The target was a TonB C-terminal domain-containing protein from Sphingomonadales.

Target sequence: MPRTSQSPAAEAPQAYGPAFTPAPGDTPQIAGSGPNGEPLYAARWYRRPYDDELAGYLSTAQGPGWGLIDCRTAPDFRVEDCVVVGESPRGSGLGKAVQAAAWQFKVRPPQRGGRPMVGEWVRIRIDYQLRPRANRFEG

Starting antibody Fv, numbered sequentially along each chain: VH: EVQLVQSGAEVKKPGESLRISCKGSGYTFTKASITWVRQMPGKGLEWMGRILPLINRINYSPSFQGHVTISADKSISTAYLQWSSLKASDTAMYYCARGKTLLDFDLDYWGQGTLVTVSS VL: DIQMTQSPSSLSASVGDRVTITCRASQSIDDHLNWYQQKPGKAPKLLIYAASYLQSGVPSRFSGSGSGTDFTLTISSLQPEDFATYYCQQDYDTSVVTFGQGTKVEIK

The predicted pose of the binder on its target:
Amino acid sequence: MPRTSQSPAAEAPQAYGPAFTPAPGDTPQIAGSGPNGEPLYAARWYRRPYDDELAGYLSTAQGPGWGLIDCRTAPDFRVEDCVVVGESPRGSGLGKAVQAAAWQFKVRPPQRGGRPMVGEWVRIRIDYQLRPRANRFEG
Amino acid sequence: EVQLVQSGAEVKKPGESLRISCKGSGYTFTKASITWVRQMPGKGLEWMGRILPLINRINYSPSFQGHVTISADKSISTAYLQWSSLKASDTAMYYCARGKTLLDFDLDYWGQGTLVTVSS
Amino acid sequence: DIQMTQSPSSLSASVGDRVTITCRASQSIDDHLNWYQQKPGKAPKLLIYAASYLQSGVPSRFSGSGSGTDFTLTISSLQPEDFATYYCQQDYDTSVVTFGQGTKVEIK
């Protein structure tokens, strides 16, 4: 069952360490950028995917491990235009598996000043373990 | 165009079995959910349960657990609500409704309703 | 189960009035609250999802607000076609979804 249980730190430790101090309720901006240099934000679930549905995708890859994608937020808590930005083990296919599953994701758009910023980019990490665990974001 | 078309009205006697249907079209049936809602005459909406056909996940309201069966046939994009033994108190309008994805439980499209009348 | 209590149970209003309907949850449901409109003999219609997001095709005179336990549906200027019964619905507990008992909006 797929889960998010740890950062990608096992391969190349990277805190999603923002240079900013967000106001209460603001979505933290993280290090890195979207495909064209866009600001990149920590993702927050509106609703988590079911573990057994994700396993249908992740079982086609060489896990256990994790996949990491950056996606543009869209209306109705959707994401689109997702690109693979990492995976572990390298060459596992977990990045592509997570990308293929992204159609079902319900992710809150980044917020600033209490307003949603639909169209901004978020980073989503999915951990896959042979025993099921809840998925979560790593920030 | 998204449509949910329900089977026609039913008149039954207590103790009889019944299965009513809800056929979805204009969307990918297995990427969405189907919820059944009861509305007794002159009363509000009651959530009965939901099926996610893709993964065959079913949740029942405690009020209906054991009294009704929810199922789906993915090959014909159809969900079902079934009683093995109807009671007079089952007289109501029954709606099916769609959640747009596996994780959307707001109900964006509704069937026309199936009136079930159970009387001796 | 999470109980949803609407108030008032009914109200009378005139065309052009600002109408406010409230919905209270028995526990926090964050913003997982939807609003529906139902006219006699018709299936319900989704108006608002996630407490404050307007469903496509719904007129902008409808708005929703709230989070936690207290939620409000507002019709800024009531129109003749808005006389209906309104329901809130929580989907925070996806294993057992519940509706409020309804609020009937009638012509004055």

Every structure described here, and every gain, loss or tie in binding, was computed rather than measured.

Carrying heavy-chain K100R with light-chain D31H and A50L, the first mutant was predicted to bind far worse than the starting design, which remained the incumbent. Heavy-chain K100 and light-chain D31 had formed salt bridges with the target's D76 and R108, respectively, while light-chain A50 had nestled against its Y46 and F77. The mutant could not be placed reliably, so lost charge pairing and crowding were only possible causes.

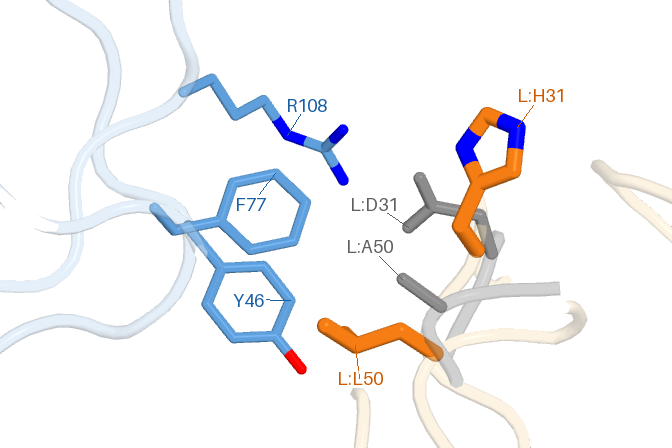
Light-chain A50L and D31H near target Y46, F77 and R108, with old side chains gray, new ones orange and target residues blue. These views use one predicted model apiece and draw its polar contacts as dashes; only those that persist from model to model count as bonds in the text.

Heavy-chain L54M, I55T and D104I brought a predicted regression from the incumbent. In CDR-H2, methionine lost a marginal contact with target E53, while threonine still lay against that residue. In CDR-H3, isoleucine reached the target's Y46 and F77 but gave up the salt bridge to its K106, suggesting that nonpolar contact was a poor substitute for the charge.

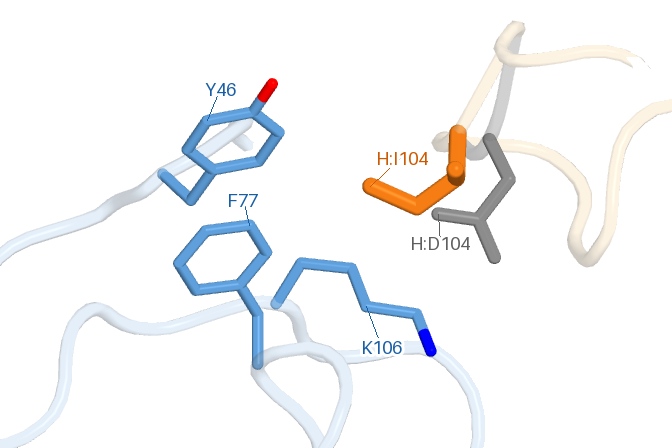
Heavy-chain D104I beside target Y46, F77 and K106.

In the mutant with heavy-chain R57A and K100N and light-chain A50L, modelled binding was far weaker than in the incumbent. The heavy-chain changes removed the positive partners of target D52 and D76, and leucine again added bulk beside target Y46 and F77. No dependable complex emerged to show which mattered.

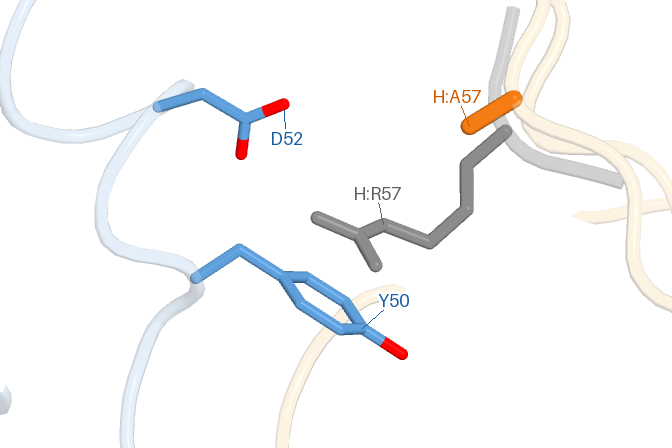
Heavy-chain R57A, overlaid on the incumbent's pose, with target Y50 and D52.

With heavy-chain R57F and D104E and light-chain Y53F, the antibody was expected to bind far worse than the incumbent. Phenylalanine could not reproduce the arginine's salt bridge to target D52. The other changes were conservative, retaining an acid where target K106 had been paired and a ring where target F77 had rested, but the new contacts were too uncertain to interpret.

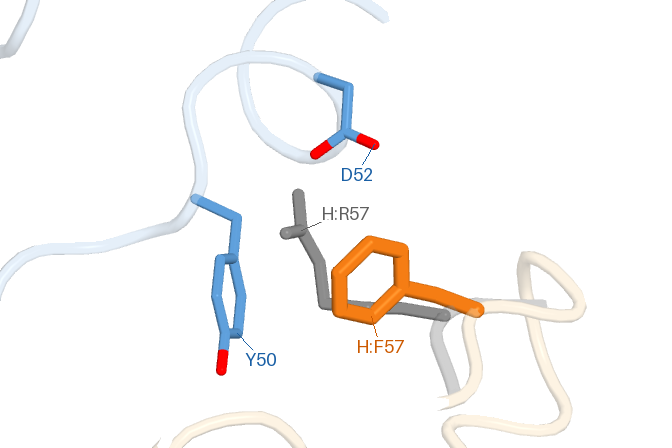
Heavy-chain R57F, overlaid on the incumbent's pose, with target Y50 and D52.

Heavy-chain K31R, L52N and F105Y gave a computed improvement, and this mutant became the incumbent. Arginine kept the CDR-H1 contact with target W103, and tyrosine kept the CDR-H3 contact with target R47. Asparagine exchanged leucine's contact with target Y50 for a hydrogen bond to target E53, while unchanged heavy-chain L103 left the target's Y50 and met its Q104 and F105. A polar partner for the acid plausibly helped, although no change was tested alone.

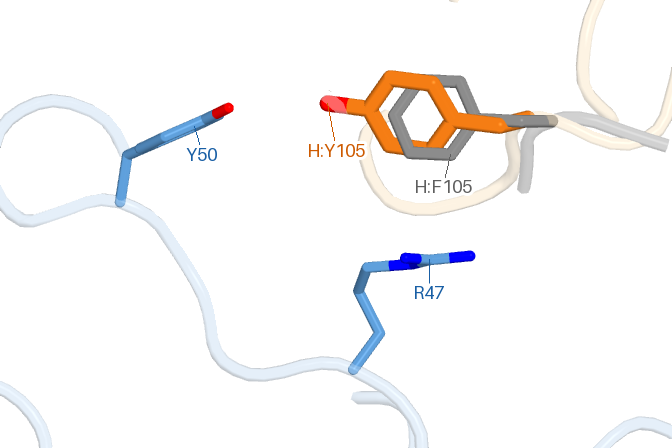
Heavy-chain F105Y beside target R47 and Y50.

In the heavy-chain R31L mutant, predicted binding was about as strong as in the incumbent, which was retained. Leucine lay against target W103 as arginine had, suggesting that this contact did not depend on a positive charge.

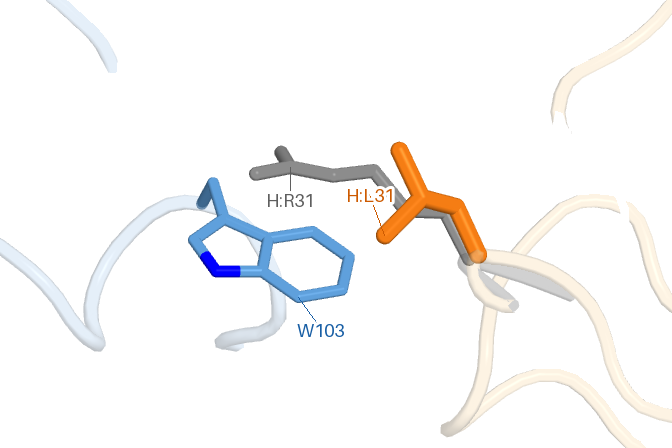
Heavy-chain R31L beside target W103.

Carrying heavy-chain L102P, L103Q and Y105W, the antibody was predicted to bind better, and these CDR-H3 changes entered the incumbent. Proline kept the contact with target W103 and added target Q104. Glutamine preserved the backbone hydrogen bond to target R47 and made new hydrogen bonds to target E53 and Q104. Tryptophan spanned the target's R47 and Y50, and the latter gained a hydrogen bond from heavy-chain N59. A stiffer loop, better polar pairing and a broader ring may each have contributed.

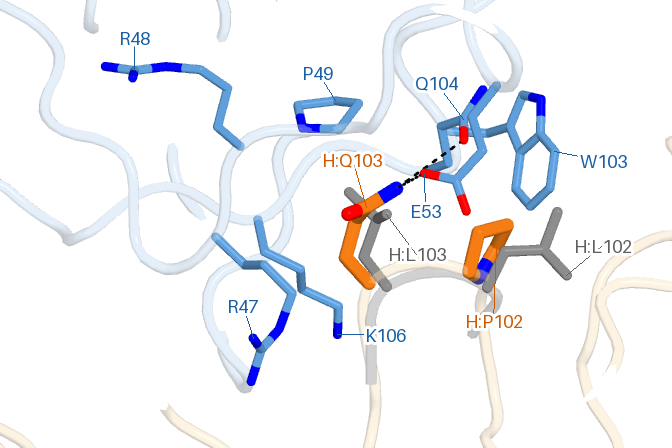
Heavy-chain L103Q and L102P among target R47, P49, E53, W103, Q104 and K106.

Heavy-chain R31L and W105I with light-chain Y92Q made little computed difference, and the incumbent stood. Leucine still met target W103, and light-chain position 92 only grazed target R47 before and after. Isoleucine kept target R47 but lost target Y50, which also lost its bond to heavy-chain N59. The large ring therefore seemed dispensable, at least in this combination.

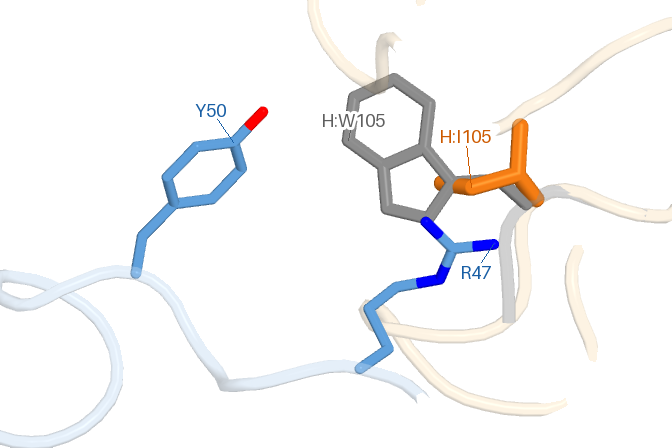
Heavy-chain W105I beside target R47 and Y50.

In the heavy-chain T101Y mutant, modelled binding was stronger, making it the new incumbent. Threonine had merely brushed target K106, whereas tyrosine reached from CDR-H3 to the target's R78 and W103, whose flat guanidinium and indole groups suit an aromatic neighbor. Heavy-chain D106 also gained a salt bridge to target K106. These additions apparently outweighed hydrogen bonds lost to target Q104 and Y46.

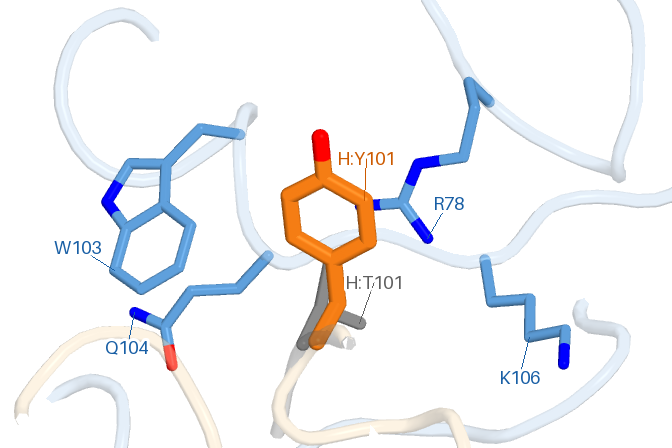
Heavy-chain T101Y among target R78, W103, Q104 and K106.

Bearing heavy-chain I55K with light-chain A50V and T94L, the antibody was expected to bind far worse than the incumbent. Isoleucine had rested against target D52 and E53; lysine bonded to the backbone of the former without forming a salt bridge to either. Valine retained alanine's aromatic neighbors, while leucine in CDR-L3 traded a hydrogen bond with target Y50 for contact with target R47. These modest shifts did not readily explain so large a loss.

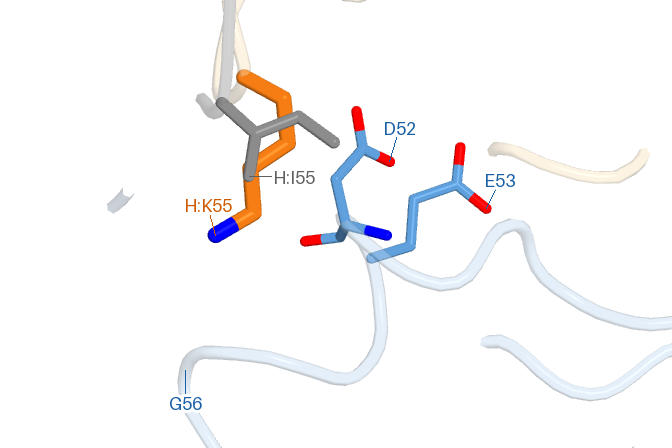
Heavy-chain I55K beside target D52, E53 and G56.

Heavy-chain N52I and R57L with light-chain Y53M produced a large predicted regression from the incumbent. The hydrophobic CDR-H2 replacements forfeited the hydrogen bond to target E53 and the salt bridge to target D52. In CDR-L2, methionine failed to keep tyrosine's contact with target F77. Both the loss of partners for the acids and the loss of ring contact were plausible costs.

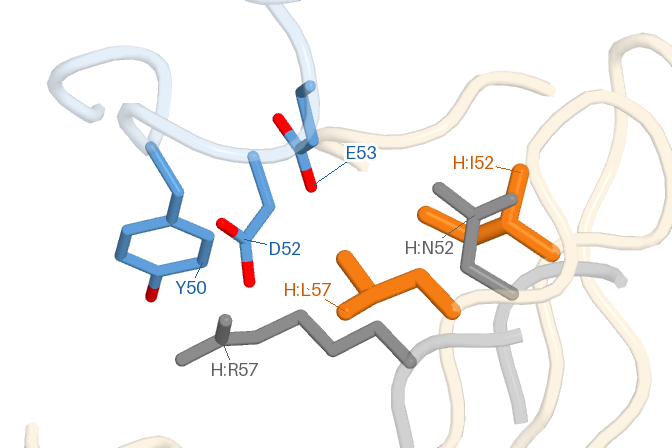
Heavy-chain R57L and N52I beside target Y50, D52 and E53.

In the mutant with heavy-chain R57W, P102T and Q103E, computed binding was far weaker than in the incumbent, and no trustworthy arrangement was found. The changes removed the positive partner of target D52 and the proline that had met target W103 and Q104. They also put an acid where glutamine had bonded to target E53, possibly causing repulsion.

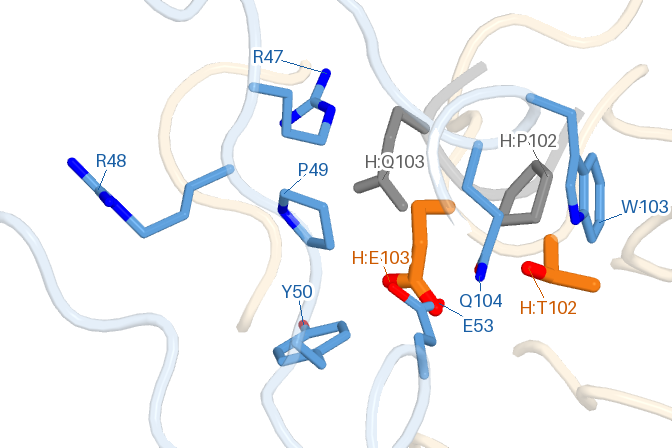
Heavy-chain Q103E and P102T, overlaid on the incumbent's pose, among target R47, P49, E53, W103 and Q104.

Carrying heavy-chain D104F alone, the antibody was predicted to bind worse than the incumbent. Phenylalanine lay against the target's R78 and K106 but surrendered the salt bridge to the latter. Elsewhere, heavy-chain K100 gained a salt bridge to target D76, while heavy-chain N52 and light-chain H32 lost hydrogen bonds to target E53 and R47, respectively. As with the earlier isoleucine, hydrophobic bulk seemed unable to replace aspartate.

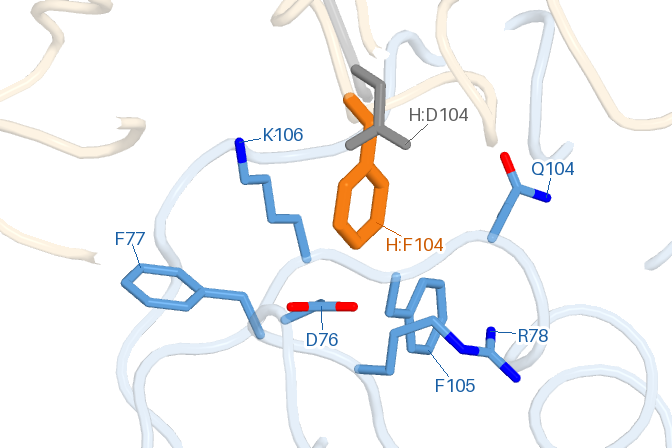
Heavy-chain D104F among target D76, F77, R78 and K106.

Heavy-chain R31I and Y101F with light-chain Y53R led to a steep modelled decline from the incumbent. The old heavy-chain residues had both touched target W103, and the light-chain tyrosine had touched target F77. Since heavy-chain position 31 had tolerated leucine, suspicion fell more on the missing hydroxyl or the light-chain arginine, but no reliable structure was available to decide.

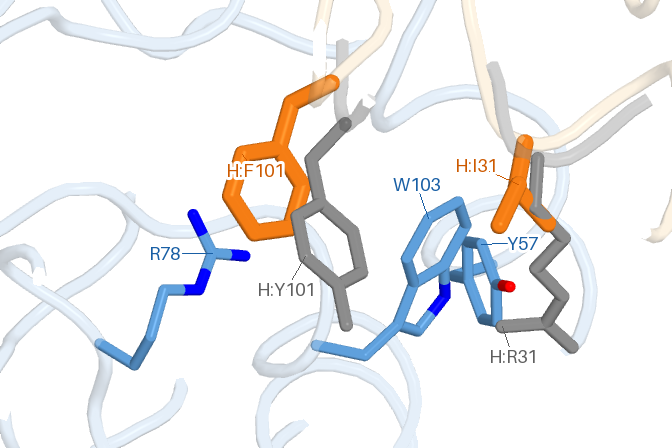
Heavy-chain Y101F and R31I, overlaid on the incumbent's pose, with target Y57, R78 and W103.

In the heavy-chain R31S mutant, expected binding roughly matched that of the incumbent, which kept its arginine. Even serine maintained contact with target W103, reinforcing the inference that neither length nor charge mattered much here.

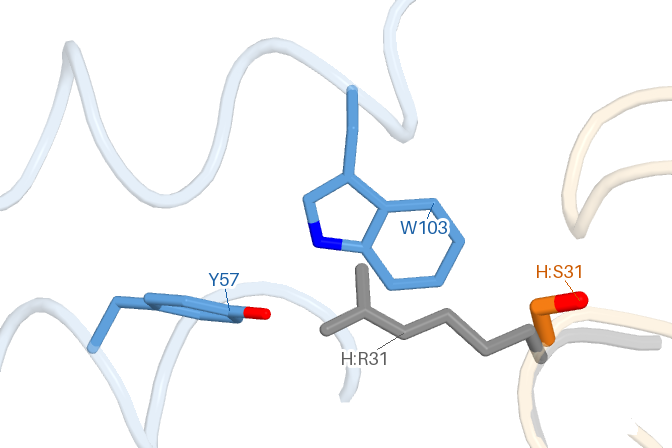
Heavy-chain R31S beside target Y57 and W103.

With heavy-chain N59S and Y101F and light-chain D31L, the antibody was predicted to bind far worse than the incumbent. Serine lost the hydrogen bond to target Y50, and leucine lost the salt bridge to target R108, although light-chain D30 took up that pairing. Phenylalanine kept tyrosine's contacts with target R78 and W103, but heavy-chain D106 no longer paired with target K106. The polar losses may have acted together.

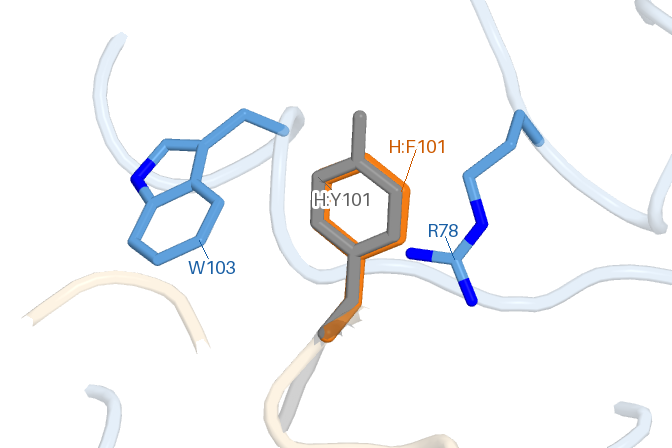
Heavy-chain Y101F beside target R78 and W103.

Heavy-chain Q103R amounted to a computed step back from the incumbent. Arginine retained the backbone hydrogen bond to target R47, bonded to the backbone of target R48 and formed a salt bridge with target E53. However, its positive charge sat close to that of target R47, and heavy-chain N52 lost its bond to target E53. Repulsion and competition for the acid probably outweighed the added contacts.

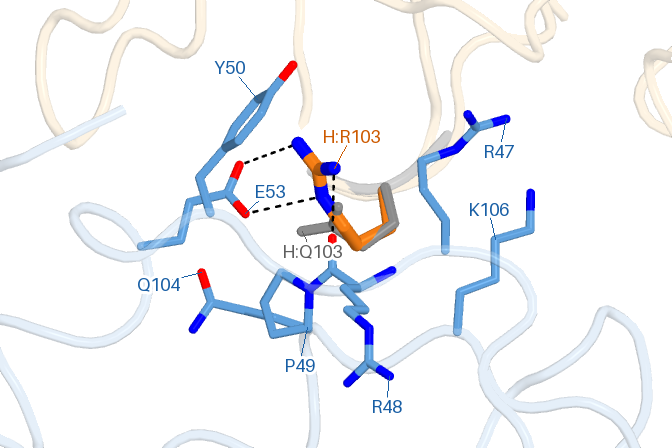
Heavy-chain Q103R among target R47, R48, P49, Y50, E53 and K106.

The best design overall carried heavy-chain K31R, L52N, T101Y, L102P, L103Q and F105W with an unchanged light chain. Its interface was modelled with confidence, and it was predicted to bind far better than the starting antibody.

Final sequence: VH: EVQLVQSGAEVKKPGESLRISCKGSGYTFTRASITWVRQMPGKGLEWMGRINPLINRINYSPSFQGHVTISADKSISTAYLQWSSLKASDTAMYYCARGKYPQDWDLDYWGQGTLVTVSS VL: DIQMTQSPSSLSASVGDRVTITCRASQSIDDHLNWYQQKPGKAPKLLIYAASYLQSGVPSRFSGSGSGTDFTLTISSLQPEDFATYYCQQDYDTSVVTFGQGTKVEIK

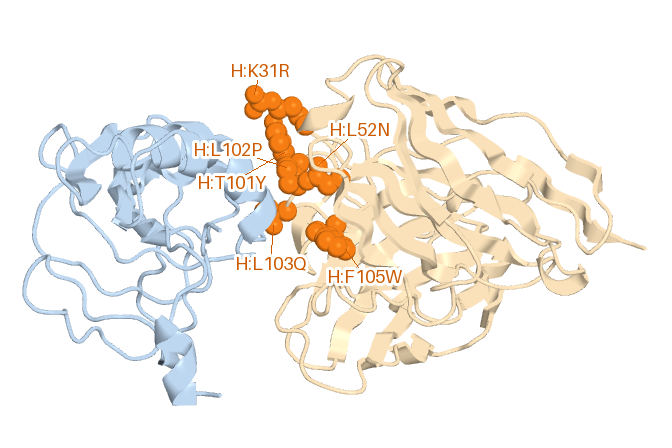
The whole final complex, with the target pale blue, the antibody pale orange and side chains that differ from the start as orange spheres.

The predictions favored a CDR-H3 that combined rings with well-placed polar groups. On the heavy chain, this meant Y101 against target R78 and W103, P102 against target W103 and Q104, neutral Q103 linking target R47 and E53, and D104 and D106 paired with target K106. Only the tyrosine's benefit was isolated by a single improving change. Heavy-chain position 31 accepted varied side chains, and position 105 appeared to accept either aromatic or aliphatic bulk against target R47.

Around that loop, the favored design met the target's E53, D52 and Y50 with heavy-chain N52, R57 and N59, respectively, and kept heavy-chain I55 beside the acids. Light-chain D31 and D91 paired with target R108 and R47, and light-chain H32, Y49 and T94 supplied hydrogen bonds. Small light-chain A50 and aromatic Y53 lay against the target's patch of Y46 and F77.

The predictions most directly disfavored a hydrophobic residue at heavy-chain position 104 and arginine at heavy-chain position 103. Every mutant that replaced heavy-chain R57, K100 or Y101, or light-chain D31, A50 or Y53, also fared far worse, though always alongside other changes. On this highly charged surface, the preferred route was to add contact while preserving salt bridges and keeping like charges apart.